# Mutations in an antibody Fv designed against a DUF433 domain-containing protein

The target is a DUF433 domain-containing protein from Cyanobacteriota.

Target sequence: MTIAELRTQLLALTPAEKAEAIQTLIQTLDNGSLGITKTPGVCGGDACIANTRIPLWSVINYRRLGAGDRMILEAFPYLTAADLVNVWAYAEAHPEEIERAIQENEEIMQGDEED

Starting Fv, with the heavy chain (HC) and light chain (LC) each numbered sequentially: VH: EVQLVQSGAEVKKPGASVKVSCKASGYYFKFHLMYWVRQAPGQGLEWIGEIFPRSGETNFNEKFKSRATLTVDTSTSTAYLELSSLRSEDTAVYYCARGWGPGYWGQGTLVTVSS VL: DIQMTQSPSSLSASVGDRVTITCKASQNVYKSLAWFQQKPGKAPKGLIYSYSNLFSGVPSRFSGSGSGTDFTLTISSLQPEDFATYYCQQDLSVPVTFGQGTKVEIK

Backbone model:
């Protein structure tokens, strides 16, 4: 099926069917995942800004320390303002994943094991 | 302002080890990737590896993986490169640089390996 | 590994000349392409990031262009302080790799 054929079918949907199709497609794109990728061997498989190897949790830590967007963009010259919007959207949609990645990086650095 | 200040020049014999330091200031050292790069006399730039200071996680150029060790001391914002089993071809200027768009480089450390 | 090939390896030019240096990546590097200037005895200095954006304090006679695998550094009117060696670098994947360098010499 070509994309042109699919467009014809999508435009023929009822409003309710269009809403369901949008919800399904958003979930297959991992809603909030626009511009974010996970690649084995890149950033340890952590979420990164697409087409870079900059992990989201590094950018998020700058923000947690009080950095504004301008300071963050100066620190990460490969990023754009649009990339930051994608980072914030991803963090909002995947809060447990992001917190886990931050915690895992702290635990590696400390090397300690809890009983 | 971002600064990377490296330790002084070293003269070593073949088979010895060298440890070069790089003290960072003016940014969030813990949350930003650090590169190590070298340049042999009359040659181009060669990436040795990188360390992420928060986690201690590293990636290496395979050429150096068996002989290079990267560490950090986050309390002093200092990165270290240790290169063991030195050979005459390891004679080079060694640089630290801030990763993910490295506009900031240390001043370089000349390591001379001679018998 | 992503190989970075610069062309030419050296060139001679006069003050006021337009200079063009090319960098070819063996794979798509997207926006993770930077250019550096290095003078003898000095650390490299960042010129361009994201293939076309100037680092702060870099004169506007420097420009970068390209996409994907093919990138160009241009100096629109060469100045005496521009005689140096220029490197491209990809930072998309490890190992991070540099072009072999282009030496710009006075004619």
């Amino acid at each position: 099926m070509t994309i042109a054929e699919l467009r014809t079918q999508l435009l023929a949907l009822t409003p309710a069917e269009k809403a369901e199709a949008i919800q399904t497609l958003i979930q297959t794109l991992d809603n909030g995942s626009l511009g974010i990728t996970k690649t084995p061997g890149v950033c340890g498989g952590d979420a990164c800004i697409a087409n870079t190897r900059i992990p989201l949790w590094s950018v998020i830590n700058y923000r947690r320390l009080g950095a504004g967007d301008r300071m963050i963009l100066e620190a990460f010259p490969y990023l754009t303002a649009a990339d930051l919007v994608n980072v914030w959207a991803y963090a909002e949609a995947h809060p447990e994943e992001i917190e886990r990645a931050i915690q895992e990086n702290e635990e590696i650095m400390q090397g300690d094991e809890e009983d | 302002e971002v600064q990377l200040v490296q330790s002084g020049a070293e003269v070593k014999k073949p088979g010895a080890s060298v440890k070069v330091s790089c003290k960072a200031s003016g940014y969030y050292f813990k949350f930003h990737l650090m590169y190590w790069v070298r340049q042999a006399p009359g040659q181009g730039l060669e990436w040795i590896g990188e360390i992420f200071p928060r986690s201690g996680e590293t990636n290496f150029n395979e050429k150096f993986k068996s002989r290079a060790t990267l560490t950090v001391d986050t309390s002093t914002s200092t990165a270290y490169l240790e290169l063991s089993s030195l050979r005459s071809e390891d004679t080079a200027v060694y640089y630290c640089a801030r990763g993910w768009g490295p506009g900031y480089w240390g001043q370089g450390t000349l390591v001379t390996v001679s018998s | 590994d992503i190989q970075m090939t610069q062309s030419p390896s050296s060139l001679s030019a006069s003050v006021g000349d337009r200079v063009t240096i090319t960098c070819k990546a063996s794979q798509n590097v997207y926006k993770s392409l930077a250019w550096f200037q290095q003078k003898p005895g000095k650390a490299p200095k960042g010129l361009i990031y994201s293939y076309s954006n100037l680092f702060s304090g870099v004169p506007s006679r420097f420009s970068g262009s390209g996409s994907g695998t093919d990138f160009t550094l241009t100096i629109s009117s060469l100045q005496p302080e521009d005689f140096a060696t220029y490197y491209c670098q990809q930072d998309l994947s490890v190992p991070v790799t540099f072009g072999q360098g282009t030496k710009v010499e006075i004619k």

All structures and outcomes here are computed predictions, not measurements, and real binding may differ.

## LC K31R

LC K31R scores above the starting design and becomes the running best. In CDR-L1, LC Lys31 forms a salt bridge with target Asp83. Arginine keeps it and adds a hydrogen bond to the backbone of target Tyr78. The gain probably comes from its broad guanidinium group, which can serve both partners at once.

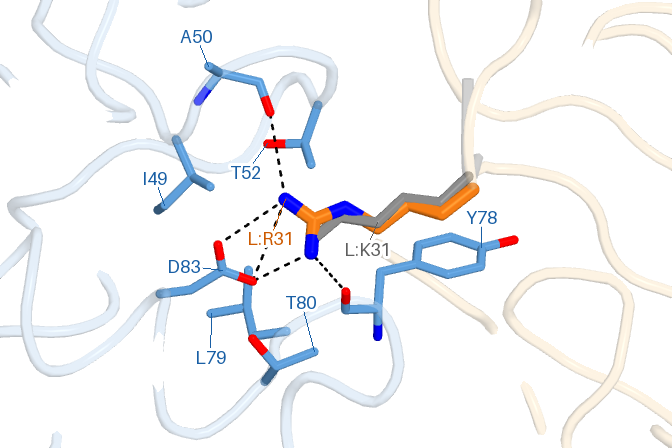
LC K31R near target Tyr78 and Asp83, with the old side chain in gray, the new one in orange and target residues in blue. These views use one predicted model apiece and draw its polar contacts as dashes; only those that persist from model to model count as bonds in the text.

## HC L33W

HC L33W leaves predicted binding about the same and is not kept. Leucine and tryptophan both only graze target Arg53 from this CDR-H1 position. Contacts shift elsewhere without net benefit: HC Trp100 gains packing against target Tyr78, for example, while LC Asp91 loses its salt bridge to target Arg53.

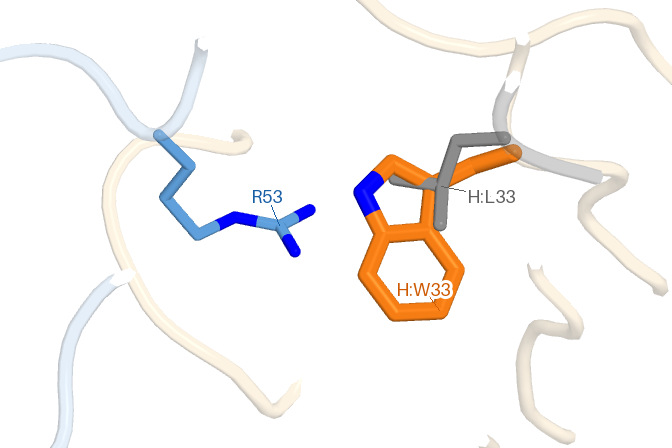
HC L33W beside target Arg53.

## HC S55E + LC Y49W

HC S55E + LC Y49W scores level with the running best, which stands. In the framework, LC Trp49 covers target Pro77 and Tyr78, where tyrosine rests on Pro77 alone. HC Glu55 replaces a serine that brushes target Asn105 and brings a negative charge close to target Asp46. Repulsion may offset the added packing, or both effects may be small.

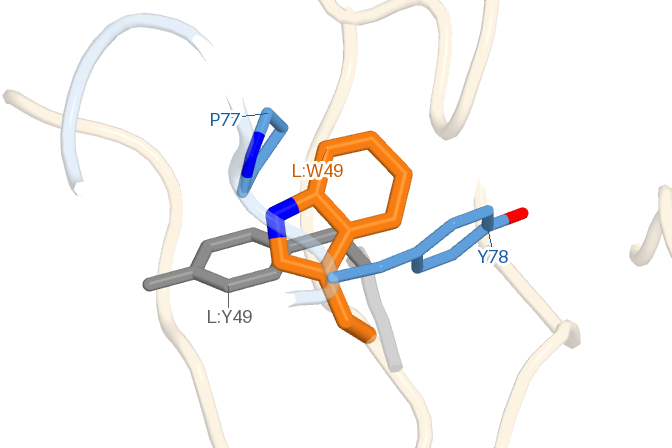
LC Y49W with target Pro77 and Tyr78.

## HC F31N + LC R31Y + LC F55M

Predicted binding is weaker with HC F31N + LC R31Y + LC F55M, and the candidate is dropped. In the running best, HC Phe31 lies against target Asn61 and Leu65, and its backbone hydrogen-bonds to target Ser58. LC Arg31 engages target Tyr78 and Asp83, while LC Phe55 hardly reaches target Pro77. The mutant cannot be placed reliably on the target, so its contacts are unknown. Removing the HC ring or the LC charge could each explain the decline.

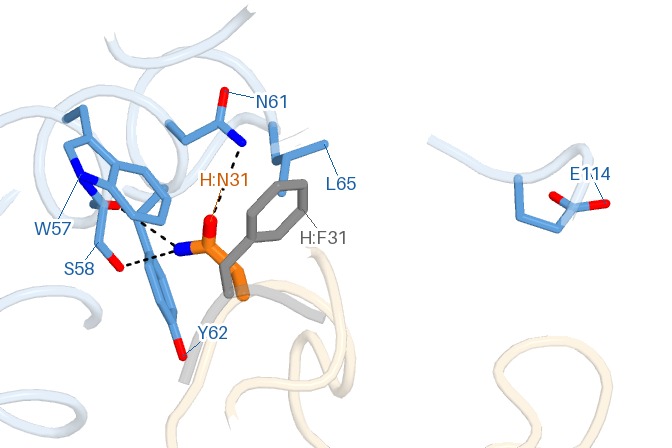
HC F31N with target Ser58, Asn61, Tyr62 and Leu65.

## LC S32T

LC S32T is predicted to be advantageous and is carried forward. LC Ser32 makes only glancing contact with target Asn51, Thr52 and Tyr78, whereas threonine settles against the latter two. In this version of the interface, the added methyl group seems to fill a little space between the target's loops.

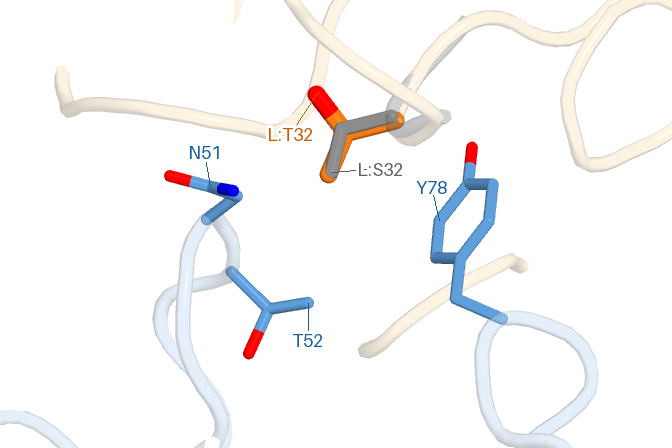
LC S32T among target Asn51, Thr52 and Tyr78.

## LC S93K

LC S93K is predicted to be tolerated, but brings no gain and is not kept. In CDR-L3, serine and lysine alike sit at the fringe of target Arg53, and the new charge finds no partner on the target. Elsewhere, HC Ser55 picks up contact with target Ile108.

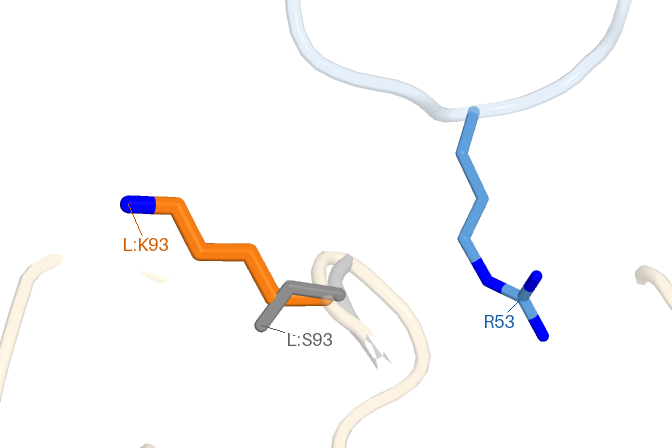
LC S93K near target Arg53.

## HC Y28F + HC R54K

With HC Y28F + HC R54K, predicted binding is stronger, and both mutations enter the running best. HC Phe28 keeps the tyrosine's contacts with target Tyr62, Leu65 and Met71, a largely nonpolar patch that appears not to need the hydroxyl. HC Lys54 lies along target Glu106 and Met109, whereas arginine rests on target Asn105. HC Arg98 also gains a hydrogen bond to the backbone of target Glu74. Neither mutation can be credited alone.

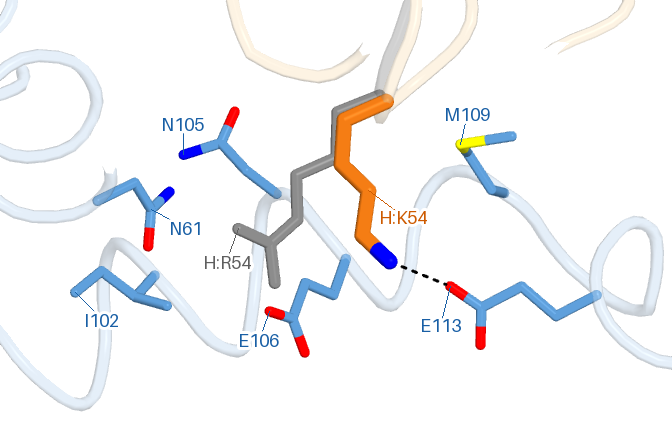
HC R54K with target Asn105, Glu106 and Met109.

## HC L33P

HC L33P scores about the same as the running best and is set aside. Proline gives up the leucine's faint contact with target Arg53. Among other shifts, HC Phe31 and HC His32 gain packing against target Tyr62, while hydrogen bonds to the backbone of target Glu74 and Ala75 disappear. These changes may cancel out.

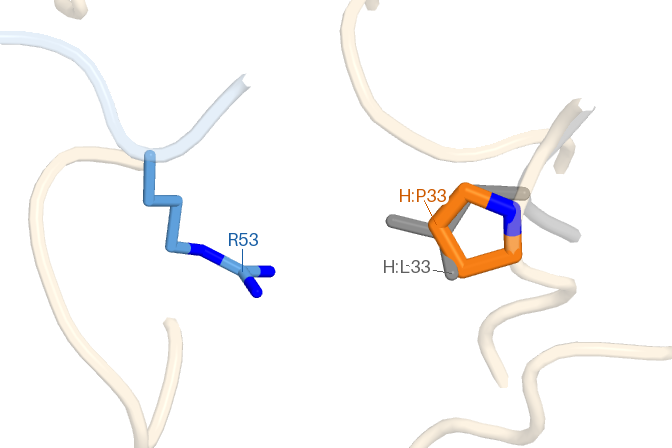
HC L33P and target Arg53.

## HC F28Y + LC T32S

The double reversion HC F28Y + LC T32S scores below the running best and is discarded. HC Tyr28 keeps the packing against target Tyr62, Leu65 and Met71 and even adds a hydrogen bond to the Leu65 backbone. LC Ser32 loses the threonine's close contact with target Thr52. Looser packing there, or the cost of burying a hydroxyl at HC position 28, could be responsible.

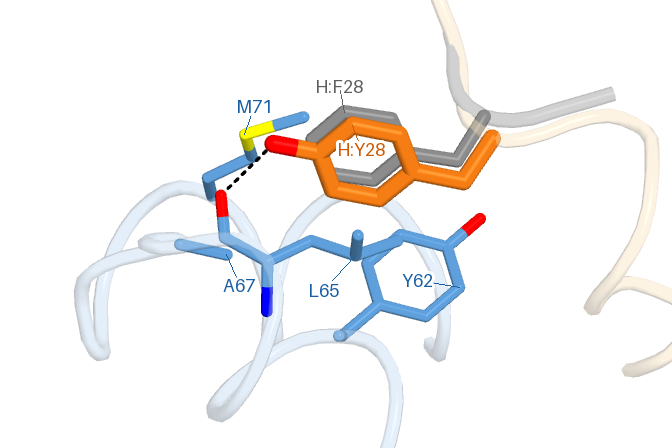
HC F28Y against target Tyr62, Leu65 and Met71.

## HC F52M + LC L33F

HC F52M + LC L33F scores above the running best and replaces it. HC Met52 rests on target Trp57, as phenylalanine does, and LC position 33 only skims target Tyr78 with either residue. Elsewhere, LC Tyr49 gains packing against target Tyr78, and LC Arg31 loses a hydrogen bond to the backbone of target Ala50. These contacts do not clearly explain the improvement.

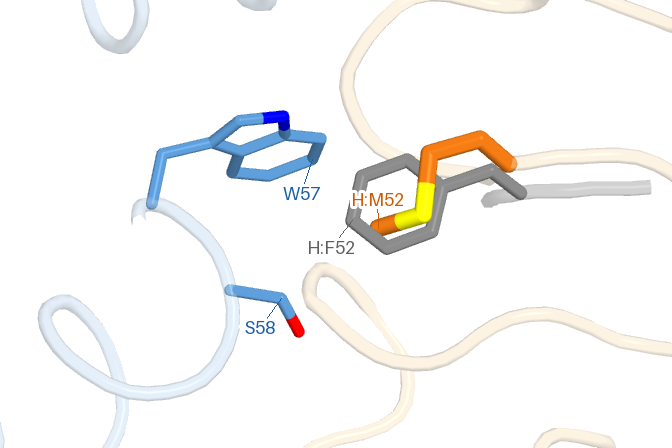
HC F52M beside target Trp57 and Ser58.

## HC F28K + LC L92V

HC F28K + LC L92V is predicted to be damaging and is not adopted. HC Lys28 still reaches target Tyr62 and Leu65 but loses Met71. The shorter LC Val92 gives up the leucine's packing against target Asn51 and Thr52, and HC Arg98 and HC Tyr104 lose polar contacts with target Glu74. A charged chain plausibly suits the nonpolar patch less well than a ring, although either mutation may carry the cost.

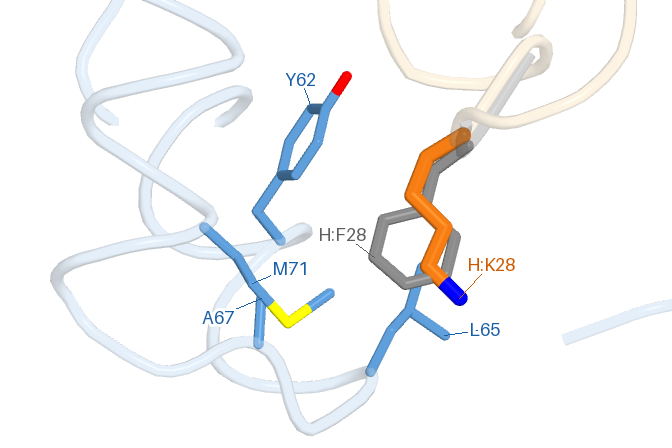
HC F28K with target Tyr62, Leu65 and Met71.

## LC T32S

On its own, LC T32S leaves predicted binding essentially unchanged, so threonine stays. Serine keeps contact with target Tyr78 but no longer packs against target Thr52. Meanwhile, LC Asp91 trades its salt bridge with target Arg53 for a hydrogen bond to target Tyr78. The earlier benefit of the methyl group therefore seems to depend on the surrounding sequence.

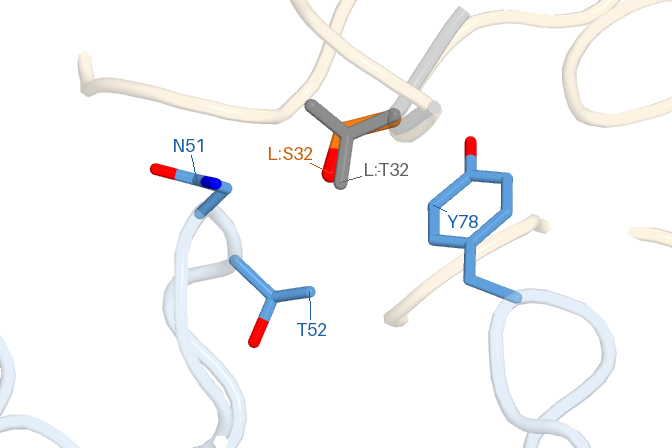
LC T32S near target Asn51, Thr52 and Tyr78.

## HC K54R + HC S55K

HC K54R + HC S55K scores on a par with the running best and is not retained. HC Arg54 preserves the salt bridge to target Glu106 and adds contact with target Met109. HC Lys55 keeps the serine's contact with target Asn105, reaches Ile108 and pairs with Asp46. However, LC Tyr49 and LC Leu92 lose packing against target Tyr78 and Thr52, respectively. An extra salt bridge need not improve the interface as a whole.

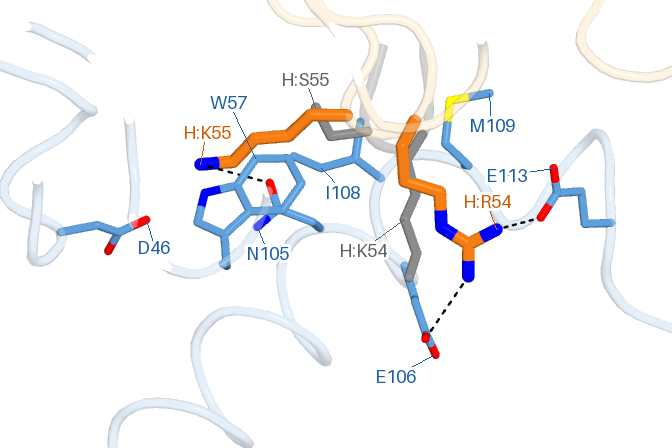
HC K54R + HC S55K with target Asp46, Asn105, Glu106, Ile108 and Met109.

## HC L33F + HC S55N + LC T32N

Predicted binding is stronger with HC L33F + HC S55N + LC T32N, which becomes the running best. HC Asn55 adds a hydrogen bond to target Asn105, which serine merely rests against, and extends to target Ile108. LC Asn32 stays against target Tyr78 and exchanges packing on target Thr52 for a hydrogen bond to the Asn51 backbone. HC Phe33, like leucine, scarcely meets target Arg53.

Elsewhere, HC Phe28 and HC Phe31 gain contacts with target Tyr62, while the salt bridges from HC Arg98 to target Glu74 and from LC Asp91 to target Arg53 are lost. The new amides plausibly suit their polar neighbors, but no mutation's share is isolated.

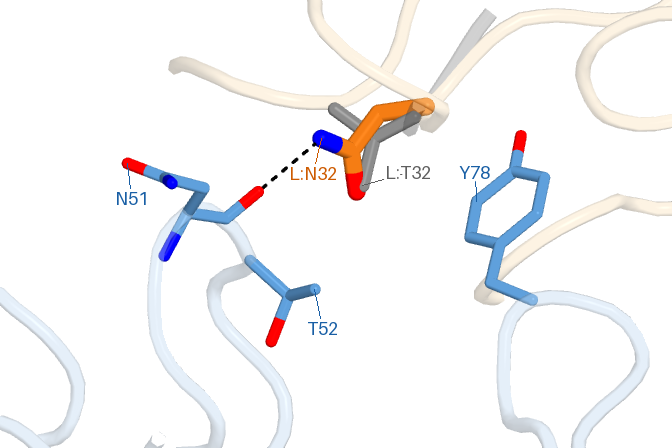
LC T32N among target Asn51, Thr52 and Tyr78.

## LC R31D + LC D91N

LC R31D + LC D91N scores far below the running best and is rejected. LC Asp31 loses the arginine's salt bridge to target Asp83, along with its hydrogen bond and packing at target Tyr78. LC Asn91 still hydrogen-bonds to target Arg53 and lies against Tyr78, but no longer hydrogen-bonds to that tyrosine. Target Tyr78 also loses contacts with HC Gly101, LC Asn32 and LC Phe33. Charge reversal near target Asp83 may unsettle this whole network, though LC D91N could contribute too.

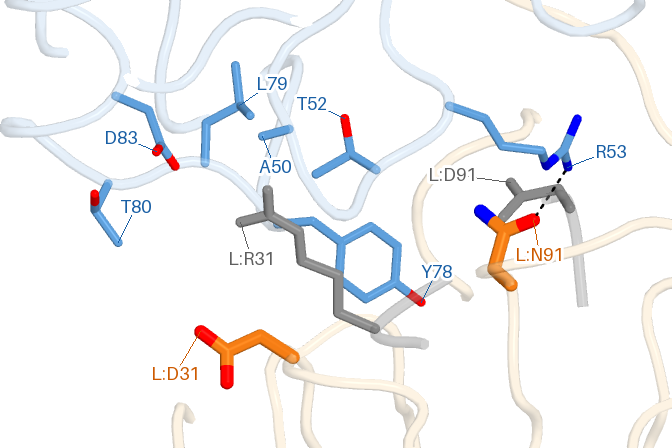
LC R31D + LC D91N with target Arg53, Tyr78 and Asp83.

## HC P102S + LC F55Y

HC P102S + LC F55Y is predicted to be neutral, and the running best stands. HC Ser102 comes into light contact with target Pro77, where proline has no consistent contact, and LC Tyr55 loses the phenylalanine's slight touch on the same residue. The backbone hydrogen bond from HC Gly101 to target Tyr78 and the packing of HC Arg98 against target Ala75 disappear without evident cost.

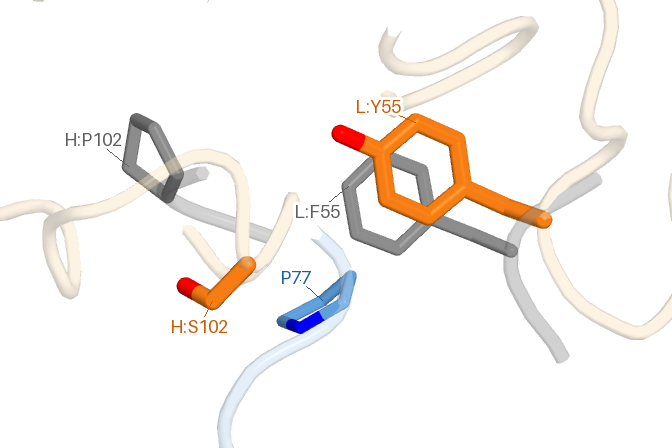
HC P102S + LC F55Y around target Pro77.

## HC F33P + HC P102S

HC F33P + HC P102S makes no appreciable difference to predicted binding and is not kept. HC Pro33 drops a marginal contact with target Arg53, HC Ser102 gains one with target Pro77, and HC Arg98 again loses packing against target Ala75. Both mutated positions appear peripheral to the interface.

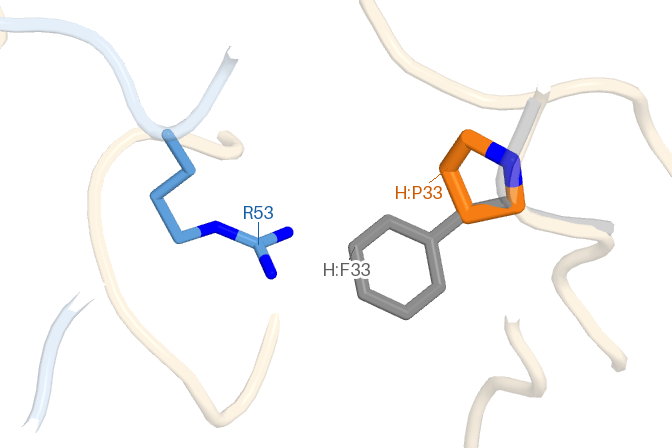
HC F33P near target Arg53.

## The final design

The best design overall is the one produced by HC L33F + HC S55N + LC T32N. Relative to the start, it carries HC Y28F + L33F + F52M + R54K + S55N and LC K31R + S32N + L33F. Its predicted binding is far stronger than that of the starting Fv, and its interface is modelled with confidence.

Final sequence: VH: EVQLVQSGAEVKKPGASVKVSCKASGYFFKFHFMYWVRQAPGQGLEWIGEIMPKNGETNFNEKFKSRATLTVDTSTSTAYLELSSLRSEDTAVYYCARGWGPGYWGQGTLVTVSS VL: DIQMTQSPSSLSASVGDRVTITCKASQNVYRNFAWFQQKPGKAPKGLIYSYSNLFSGVPSRFSGSGSGTDFTLTISSLQPEDFATYYCQQDLSVPVTFGQGTKVEIK

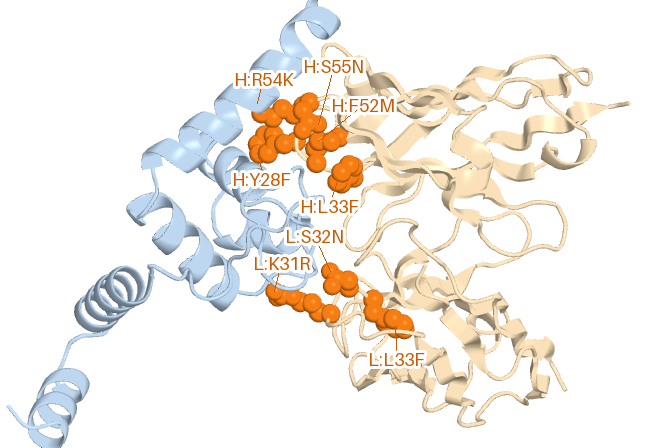
The whole final complex, with the target in pale blue, the binder in pale orange and side chains that differ from the start as orange spheres.

## What the predictions favor against this target

Around target Tyr78 and Asp83, the predictions favor arginine at LC position 31, which engages both. LC position 32 suits a compact polar residue, asparagine in the best combination. LC Asp91 and the backbones of LC Phe33 and HC Gly101 add hydrogen bonds to target Tyr78. Target Arg53 is held by HC Tyr35, HC Glu50 and HC Trp100, and the tryptophan also spreads over target Ile54, Pro55 and Phe76. These HC residues are never mutated, so their importance is inferred from contacts alone.

At target Tyr62, Leu65 and Met71, the favored designs present the rings of HC Phe28 and HC Phe31, with HC His32 hydrogen-bonding to the tyrosine. In CDR-H2 they place nonpolar HC Met52 on target Trp57, a positive residue at HC position 54 beside target Glu106, and the amide of HC Asn55 against target Asn105. Support for these choices comes from combined mutations.

The predictions disfavor combinations that remove LC Arg31, especially charge reversal there together with loss of LC Asp91, and those that replace the ring at HC position 28 or 31 with a charged or small polar side chain. Mutations at HC positions 33 and 102 and LC position 93, on the edge of the interface, are tolerated but show no predicted benefit of their own.